Designing a minibinder against a bacterial CapD-like domain

The chemical problem at this site is to satisfy the backbone hydrogen bonds of an exposed strand while covering a neighbouring helical surface of phenylalanines bordered by lysines. The target is a bacterial polysaccharide biosynthesis protein with a CapD-like domain, and the sequence may represent only part of it.

Target sequence: MLNNRNILITGGTGSFGKKFTEFILKKYSPERIIIFSRDEYKQSEMAKVFSPSEYPVRYFLGDIRDKDRLYRAFEGIDYVVHAAALKQVPALEYNL

Starting binder, 64 residues: MEYKITKEGNTARIERPDDIIVIIKLSKTEAGQEVFFISAIEDFDADDELFEAVVEAMESLKLN

Predicted starting complex, target first:
Amino acid sequence: MLNNRNILITGGTGSFGKKFTEFILKKYSPERIIIFSRDEYKQSEMAKVFSPSEYPVRYFLGDIRDKDRLYRAFEGIDYVVHAAALKQVPALEYNL
Amino acid sequence: MEYKITKEGNTARIERPDDIIVIIKLSKTEAGQEVFFISAIEDFDADDELFEAVVEAMESLKLN
Repeated sequence: MLNNRNILITGGTGSFGKKFTEFILKKYSPERIIIFSRDEYKQSEMAKVFSPSEYPVRYFLGDIRDKDRLYRAFEGIDYVVHAAALKQVPALEYNL
Repeated sequence: MEYKITKEGNTARIERPDDIIVIIKLSKTEAGQEVFFISAIEDFDADDELFEAVVEAMESLKLN
């Protein structure tokens, strides 16, 4: 399903999103993966590993609450993956 | 590790023997693009077998 497809991943600089991107690139031949997220620093760090010059990965800085930004990111997209994989489960919200 | 996939409507769950570790829900944008909401319920070190199960679940949801 992912071969020759344009895939947008929201929250894609998180641990789950990065590993999923790596998996897709390893196992499939996507047309493009767009990493849509707000954190410029995390995008720059990810781009050192999955460079747009070497991989069909592009980085789009934006907030999903900004409809104009989001619609521009959706141009030509087949699938949107909204990844909320970075759950912090501190064991101790009830220390007392 | 082997994962079990269960599906109900537009929701799929990926399970270990003792817990559910990924939930995937299929929806659509106003423009008709398919949206997969993927949440991991706990801090989990994902492997290739998990991601194979995720893609399989996504394929299954599209066939509904």

Every structure and outcome here reflects a computed view of the interface, not a lab measurement. Initially, the binder's fourth strand pairs through E34, F36 and I38 with target V80, H82 and A84. Its helix lays F51 against target F16, K19, F20 and F23, then continues toward target M1. Each variant is made from, and compared with, the best design so far, which I call the incumbent. All changes are in the binder.

The variant A40→T, V55→T, E59→Y comes out about level in predicted affinity. Where the alanine only grazed the target, T40 meets target F16 and extends the backbone pairing to target A84 and L86. On the helix, T55 keeps target F20 but gives up M1 and Y28, while Y59 lies against target M1 as the glutamate did. A better strand may be offsetting a poorer helix, and the starting design stays.

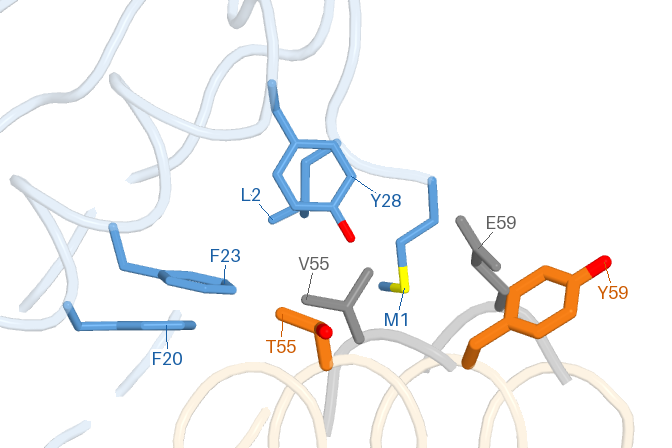
V55→T and E59→Y near target M1, L2, F20, F23 and Y28, with old side chains gray, new ones orange and target residues blue. The close-ups each come from a single predicted structure, whose polar contacts are dashed; the description keeps to bonds found in a majority of the models.

The predicted effect of E30→G, Q33→Y and F51→W is a decrease in binding. G30 loses the hydrogen bond to target Y71, and Y33 trades one to the backbone of target F74 for contact with M1 and Y79. W51 reaches the same patch as before, but the binder shifts and its E34 unpairs from target V80. The larger ring may be responsible, though the lost polar anchors could be too.

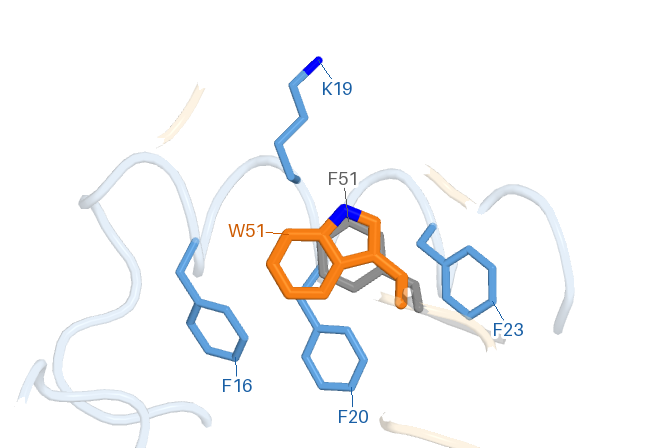
F51→W among target F16, K19, F20 and F23.

If we introduce E30→V and F37→V, predicted binding holds about steady. The loop's hydrogen bond to target Y71 goes again, which suggests it matters little. On the strand, V37 still rests against target H82, so an aromatic ring seems unnecessary there.

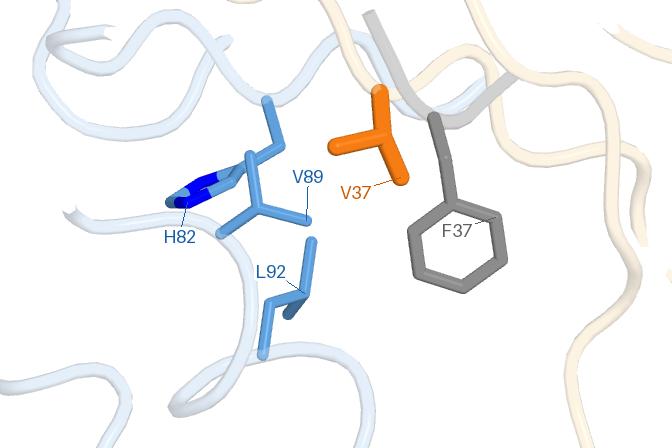
F37→V beside target H82, V89 and L92.

After E34→N and E42→L, the binder is expected to bind much as before. N34 keeps its backbone bond to target V80 and adds contact with Y79. In the loop, L42 reaches target A85, where the glutamate had no lasting partner. Binder E30 lets go of target Y71, and neither change is kept.

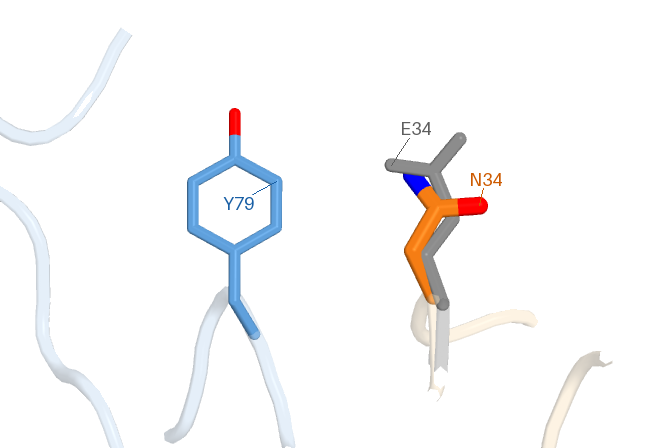
E34→N next to target Y79.

The variant D43→E, A46→T, F51→Y gives roughly the same predicted affinity. Loop position 43 stays clear of the target, T46 settles against target K19, and Y51 covers the same patch as phenylalanine, so its hydroxyl appears tolerable. Binder F44 and V54 gain target F16, while binder D45 loses its salt bridge to target K19 and binder V55 leaves target Y28.

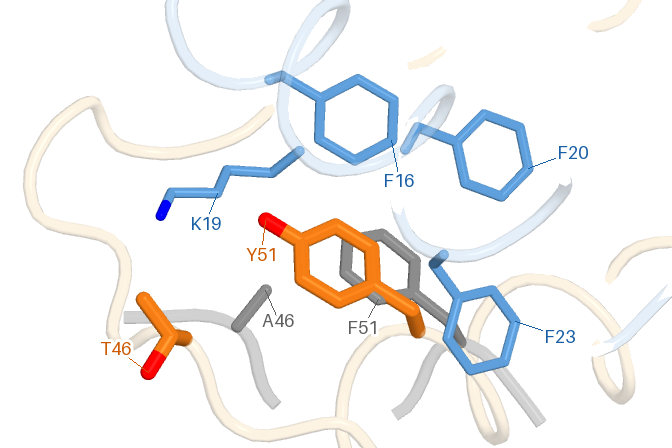
F51→Y and A46→T with target F16, K19, F20 and F23.

For F37→L, D45→Q and V54→I, the computed difference in binding is negligible. Leucine takes over the contact with target H82, and helix position 54 switches from target F20 to F16. Neutral Q45 cannot form the salt bridge to target K19, which suggests that this charge pair is dispensable.

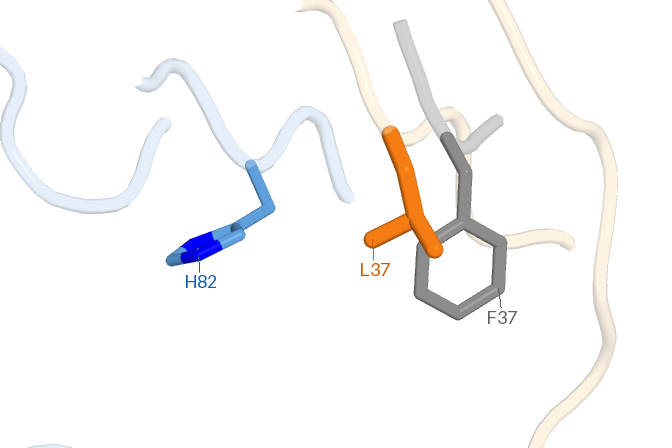
F37→L against target H82.

If we make F37→H and I38→L, we see little movement in modelled binding. H37 still meets target H82. L38 keeps the isoleucine's contacts with target F16 and V81 and its backbone bond to H82, but loses the one to A84. Binder V55 also leaves target M1, and the incumbent stands.

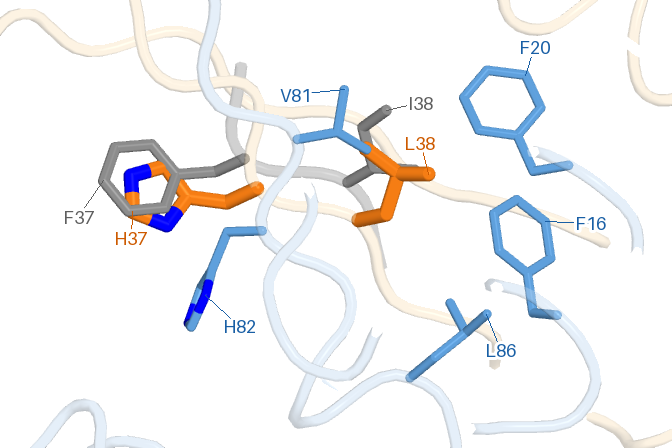
I38→L and F37→H with target F16, F20, V81, H82 and L86.

After E34→M and D48→N, the binder is predicted to bind about as well. M34 leans on target Y79 and preserves the pairing with V80, a main-chain bond that many side chains can support. On the helix, N48 stays against target F23 but loses the salt bridge to K26, so this charge pair also looks optional.

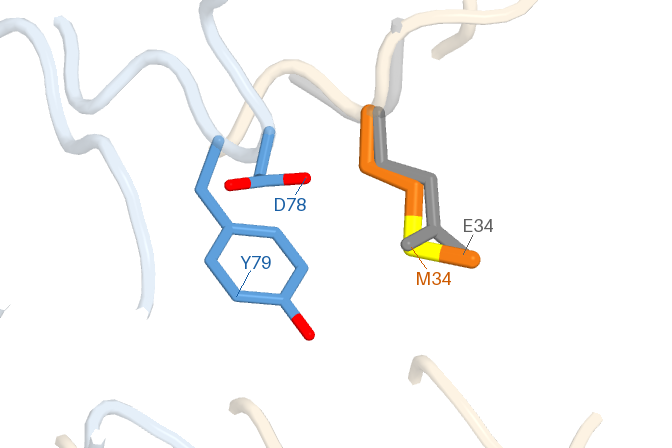
E34→M beside target D78 and Y79.

The variant E42→A, A46→I, M58→Y brings a loss of predicted affinity. A42 only brushes target L86, but I46 spreads across target F16, K19 and F23, and Y58 keeps target M1 while adding packing and a hydrogen bond with Y79. Meanwhile the binder shifts: its F51 reaches target I24, K27 and Y28, its F36 leaves target M1, and its D45 salt bridge breaks. The added bulk may win local contacts at the expense of the overall fit.

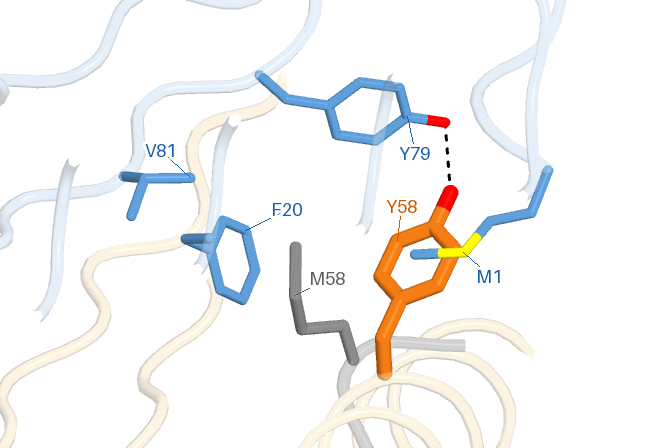
M58→Y near target M1, F20, Y79 and V81.

The predicted effect of T29→N and I38→V is an increase in binding, and this becomes the incumbent. On the third strand, N29 only skims target F74 and L96, where threonine sat against F74. V38 gives up target V81 but retains F16 and the backbone bonds to H82 and A84. The contacts alone do not explain the gain. Valine is smaller and still favors a strand, so it may seat more easily, but neither change is tested alone.

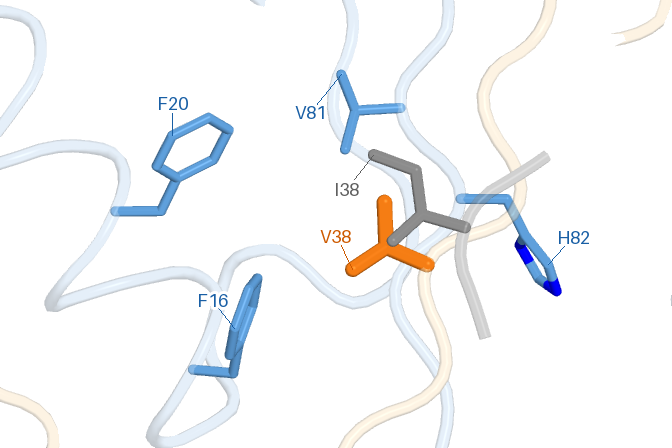
I38→V with target F16, F20, V81 and H82.

If we introduce I23→W, F36→Y and I41→V, we see looser predicted binding. Both isoleucines, one on the third strand and one in a loop, lay against target L86, and their replacements hardly reach it. Y36 keeps the phenylalanine's contacts, although binder K62 leaves target M1. The cost could come from uncovering target L86 or from putting a hydroxyl into a nonpolar spot.

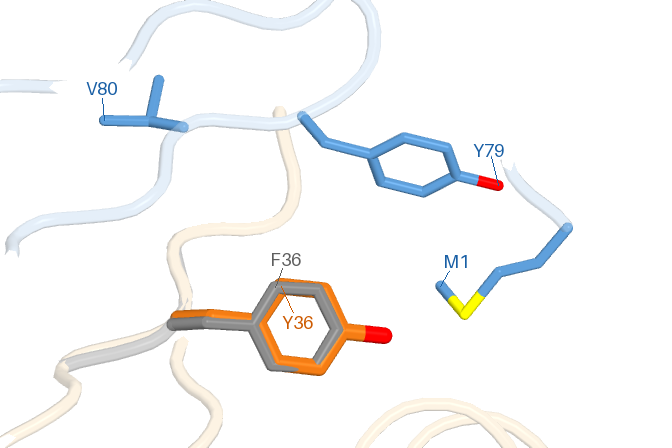
F36→Y beside target M1, Y79 and V80.

After F36→A, A40→L and E59→D, the binder is expected to bind far more loosely. A36 loses target M1 and Y79 along with the backbone bond to H82. In this incumbent, binder A40 already touches target F16 and pairs with A84 and L86, and leucine breaks the L86 bond. D59 still meets target M1, but binder V38 and V54 leave target F16 and F20, respectively. A hole at 36 and crowding at 40 could both be unseating the strand.

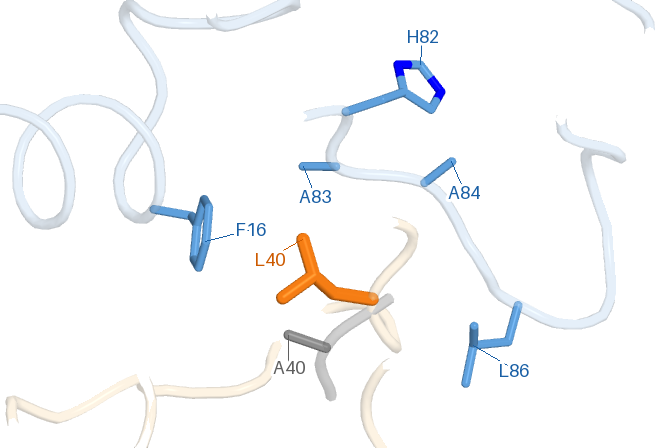
A40→L among target F16, H82, A83, A84 and L86.

The variant Q33→R, V35→A, F36→H shows a large loss of predicted affinity. R33 retains the hydrogen bonds to the backbone of target F74 and I77, and A35 still touches target V80. H36 stays paired but no longer covers target M1 and Y79, and binder E34 loses its bond to target V80. The polar ring at 36 is my main suspect, though the other changes may contribute.

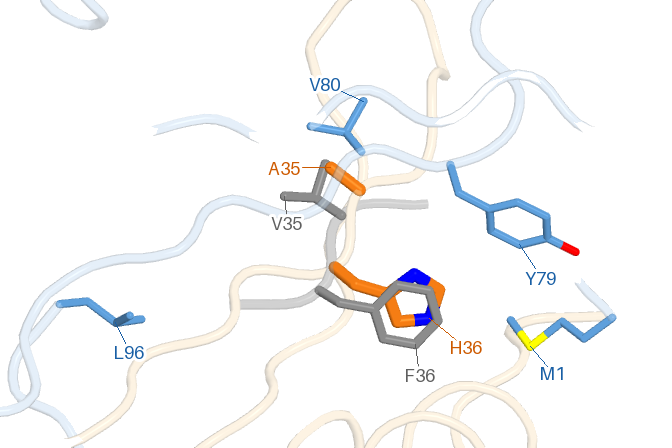
F36→H and V35→A with target M1, Y79, V80 and L96.

For I20→V and E34→D, computed binding is essentially unchanged. Binder position 20, on the third strand, remains at the fringe of target L86. The shorter D34 drops the incumbent's contact with target Y79 but holds the backbone bond to V80, as asparagine and methionine did. The incumbent stays.

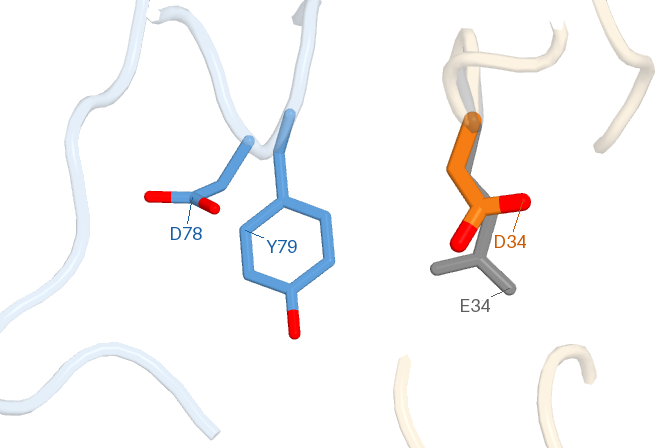
E34→D near target D78 and Y79.

If we make V35→L, F51→H and E59→S, predicted binding becomes much looser. L35 adds target L96 to its contact with V80, binder K25 gains a salt bridge to target E93, and S59 nearly loses target M1. H51 has the same neighbours as phenylalanine, so the contacts say little about a drop this large. Burying polar histidine among the target's phenylalanines is a plausible cause, since it must shed water without an obvious replacement partner.

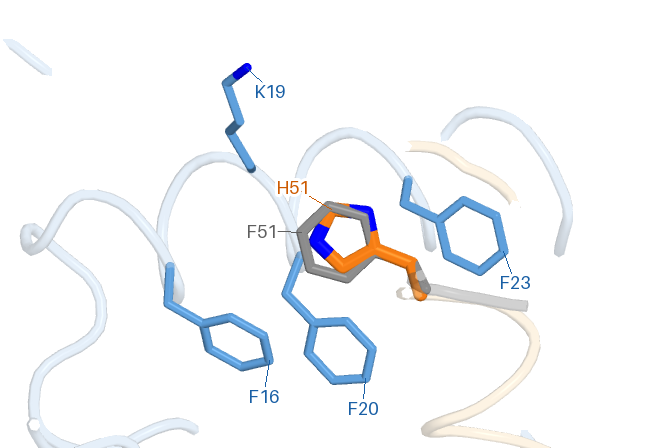
F51→H among target F16, K19, F20 and F23.

After E34→D, A40→V and F51→L, the binder is predicted to bind more tightly, and all three changes carry forward. Each position keeps its partners: D34 with target Y79 and V80, V40 with target F16, A84 and L86, and L51 with the phenylalanine patch. Nearby, binder V54 gains target F16, and binder V55 exchanges target M1 for L2 and F23. Leucine may let the helix settle better, and β-branched valine may steady the strand. D34 appeared earlier in a tie, so those two are the likelier contributors.

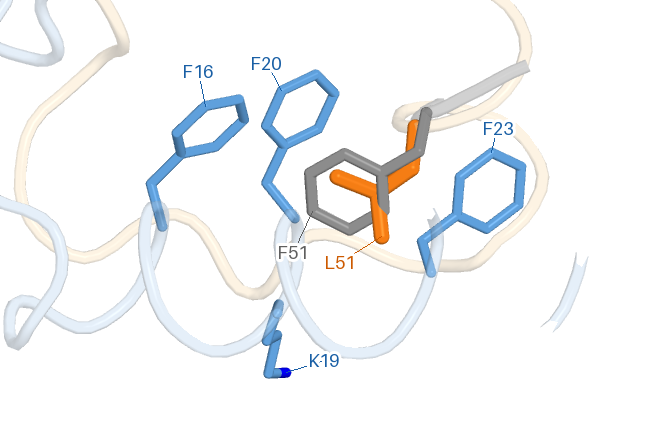
F51→L among target F16, K19, F20 and F23.

The variant A31→K, A46→L lands near parity in predicted affinity and is not kept. Both loops gain contacts: K31 reaches target Y71 and F74, and L46 replaces a backbone hydrogen bond to target K19 with packing against F16 and K19. In exchange, binder D45 loses its salt bridge, binder L51 leaves target F20, and binder V54 leaves target F16.

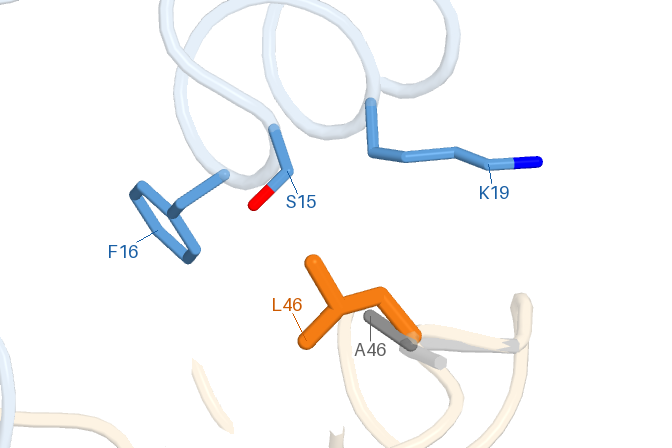
A46→L beside target S15, F16 and K19.

The predicted effect of I20→V, I41→K and A46→L is an increase in binding, making this the incumbent. V20 and K41 only graze target L86, like the isoleucines they replace here. L46 again covers target F16 and K19, with the same losses elsewhere. The contacts do not explain why this combination does better. I20→V and A46→L have each appeared in a tie, which raises the possibility that K41 helps, but no variant isolates it.

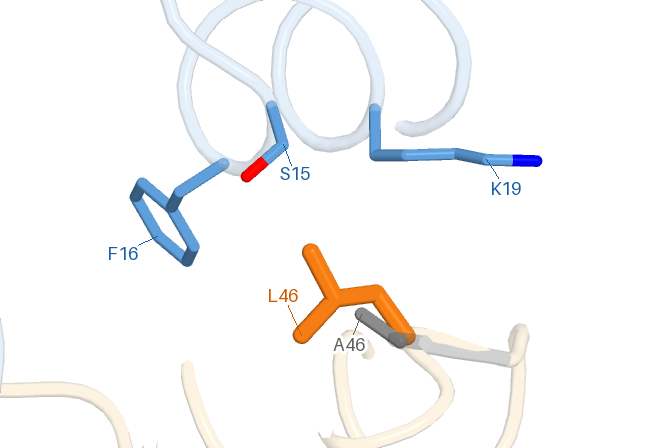
A46→L with target S15, F16 and K19.

That design is the overall best, with far better predicted binding than the start. It carries I20→V, T29→N, E34→D, I38→V, A40→V, I41→K, A46→L and F51→L.

Final sequence: MEYKITKEGNTARIERPDDVIVIIKLSKNEAGQDVFFVSVKEDFDLDDELLEAVVEAMESLKLN

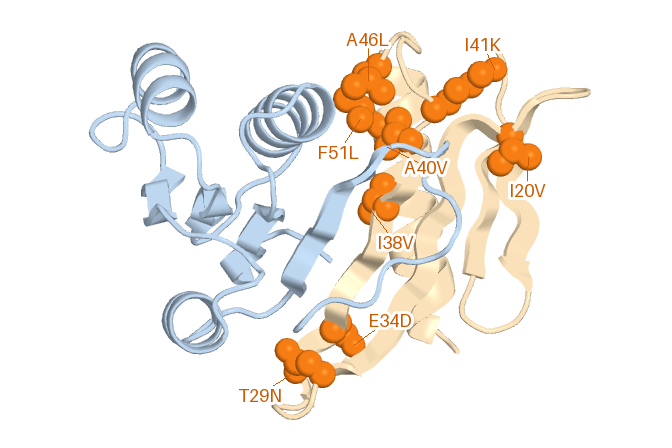
The whole final complex, with the target pale blue, the binder pale orange and side chains that differ from the start as orange spheres.

The predictions favor a binder strand, positions 34 to 40, that pairs with target V80, H82, A84 and L86. Binder position 36 does best as phenylalanine against target M1 and Y79: the variant with tyrosine fares worse, and those with alanine or histidine far worse. Compact, β-branched valines suit 38 and 40 beside target F16, whereas leucine at either position comes with a lost backbone bond. Binder positions 34 and 37 accept a range of side chains.

On the binder helix, the predictions favor a moderately sized hydrophobic residue such as leucine at 51, supported by valines at 54 and 55, over target F16, F20 and F23. Leucine at loop position 46 can cover the edge of that patch, while the salt bridges to target K19 and K26 and the hydrogen bond to target Y71 appear expendable. Because changes come in groups, these preferences are inferences, but they argue against histidine or tryptophan at 51, against replacing binder F36, and against extra bulk that gains contacts while shifting the whole binder.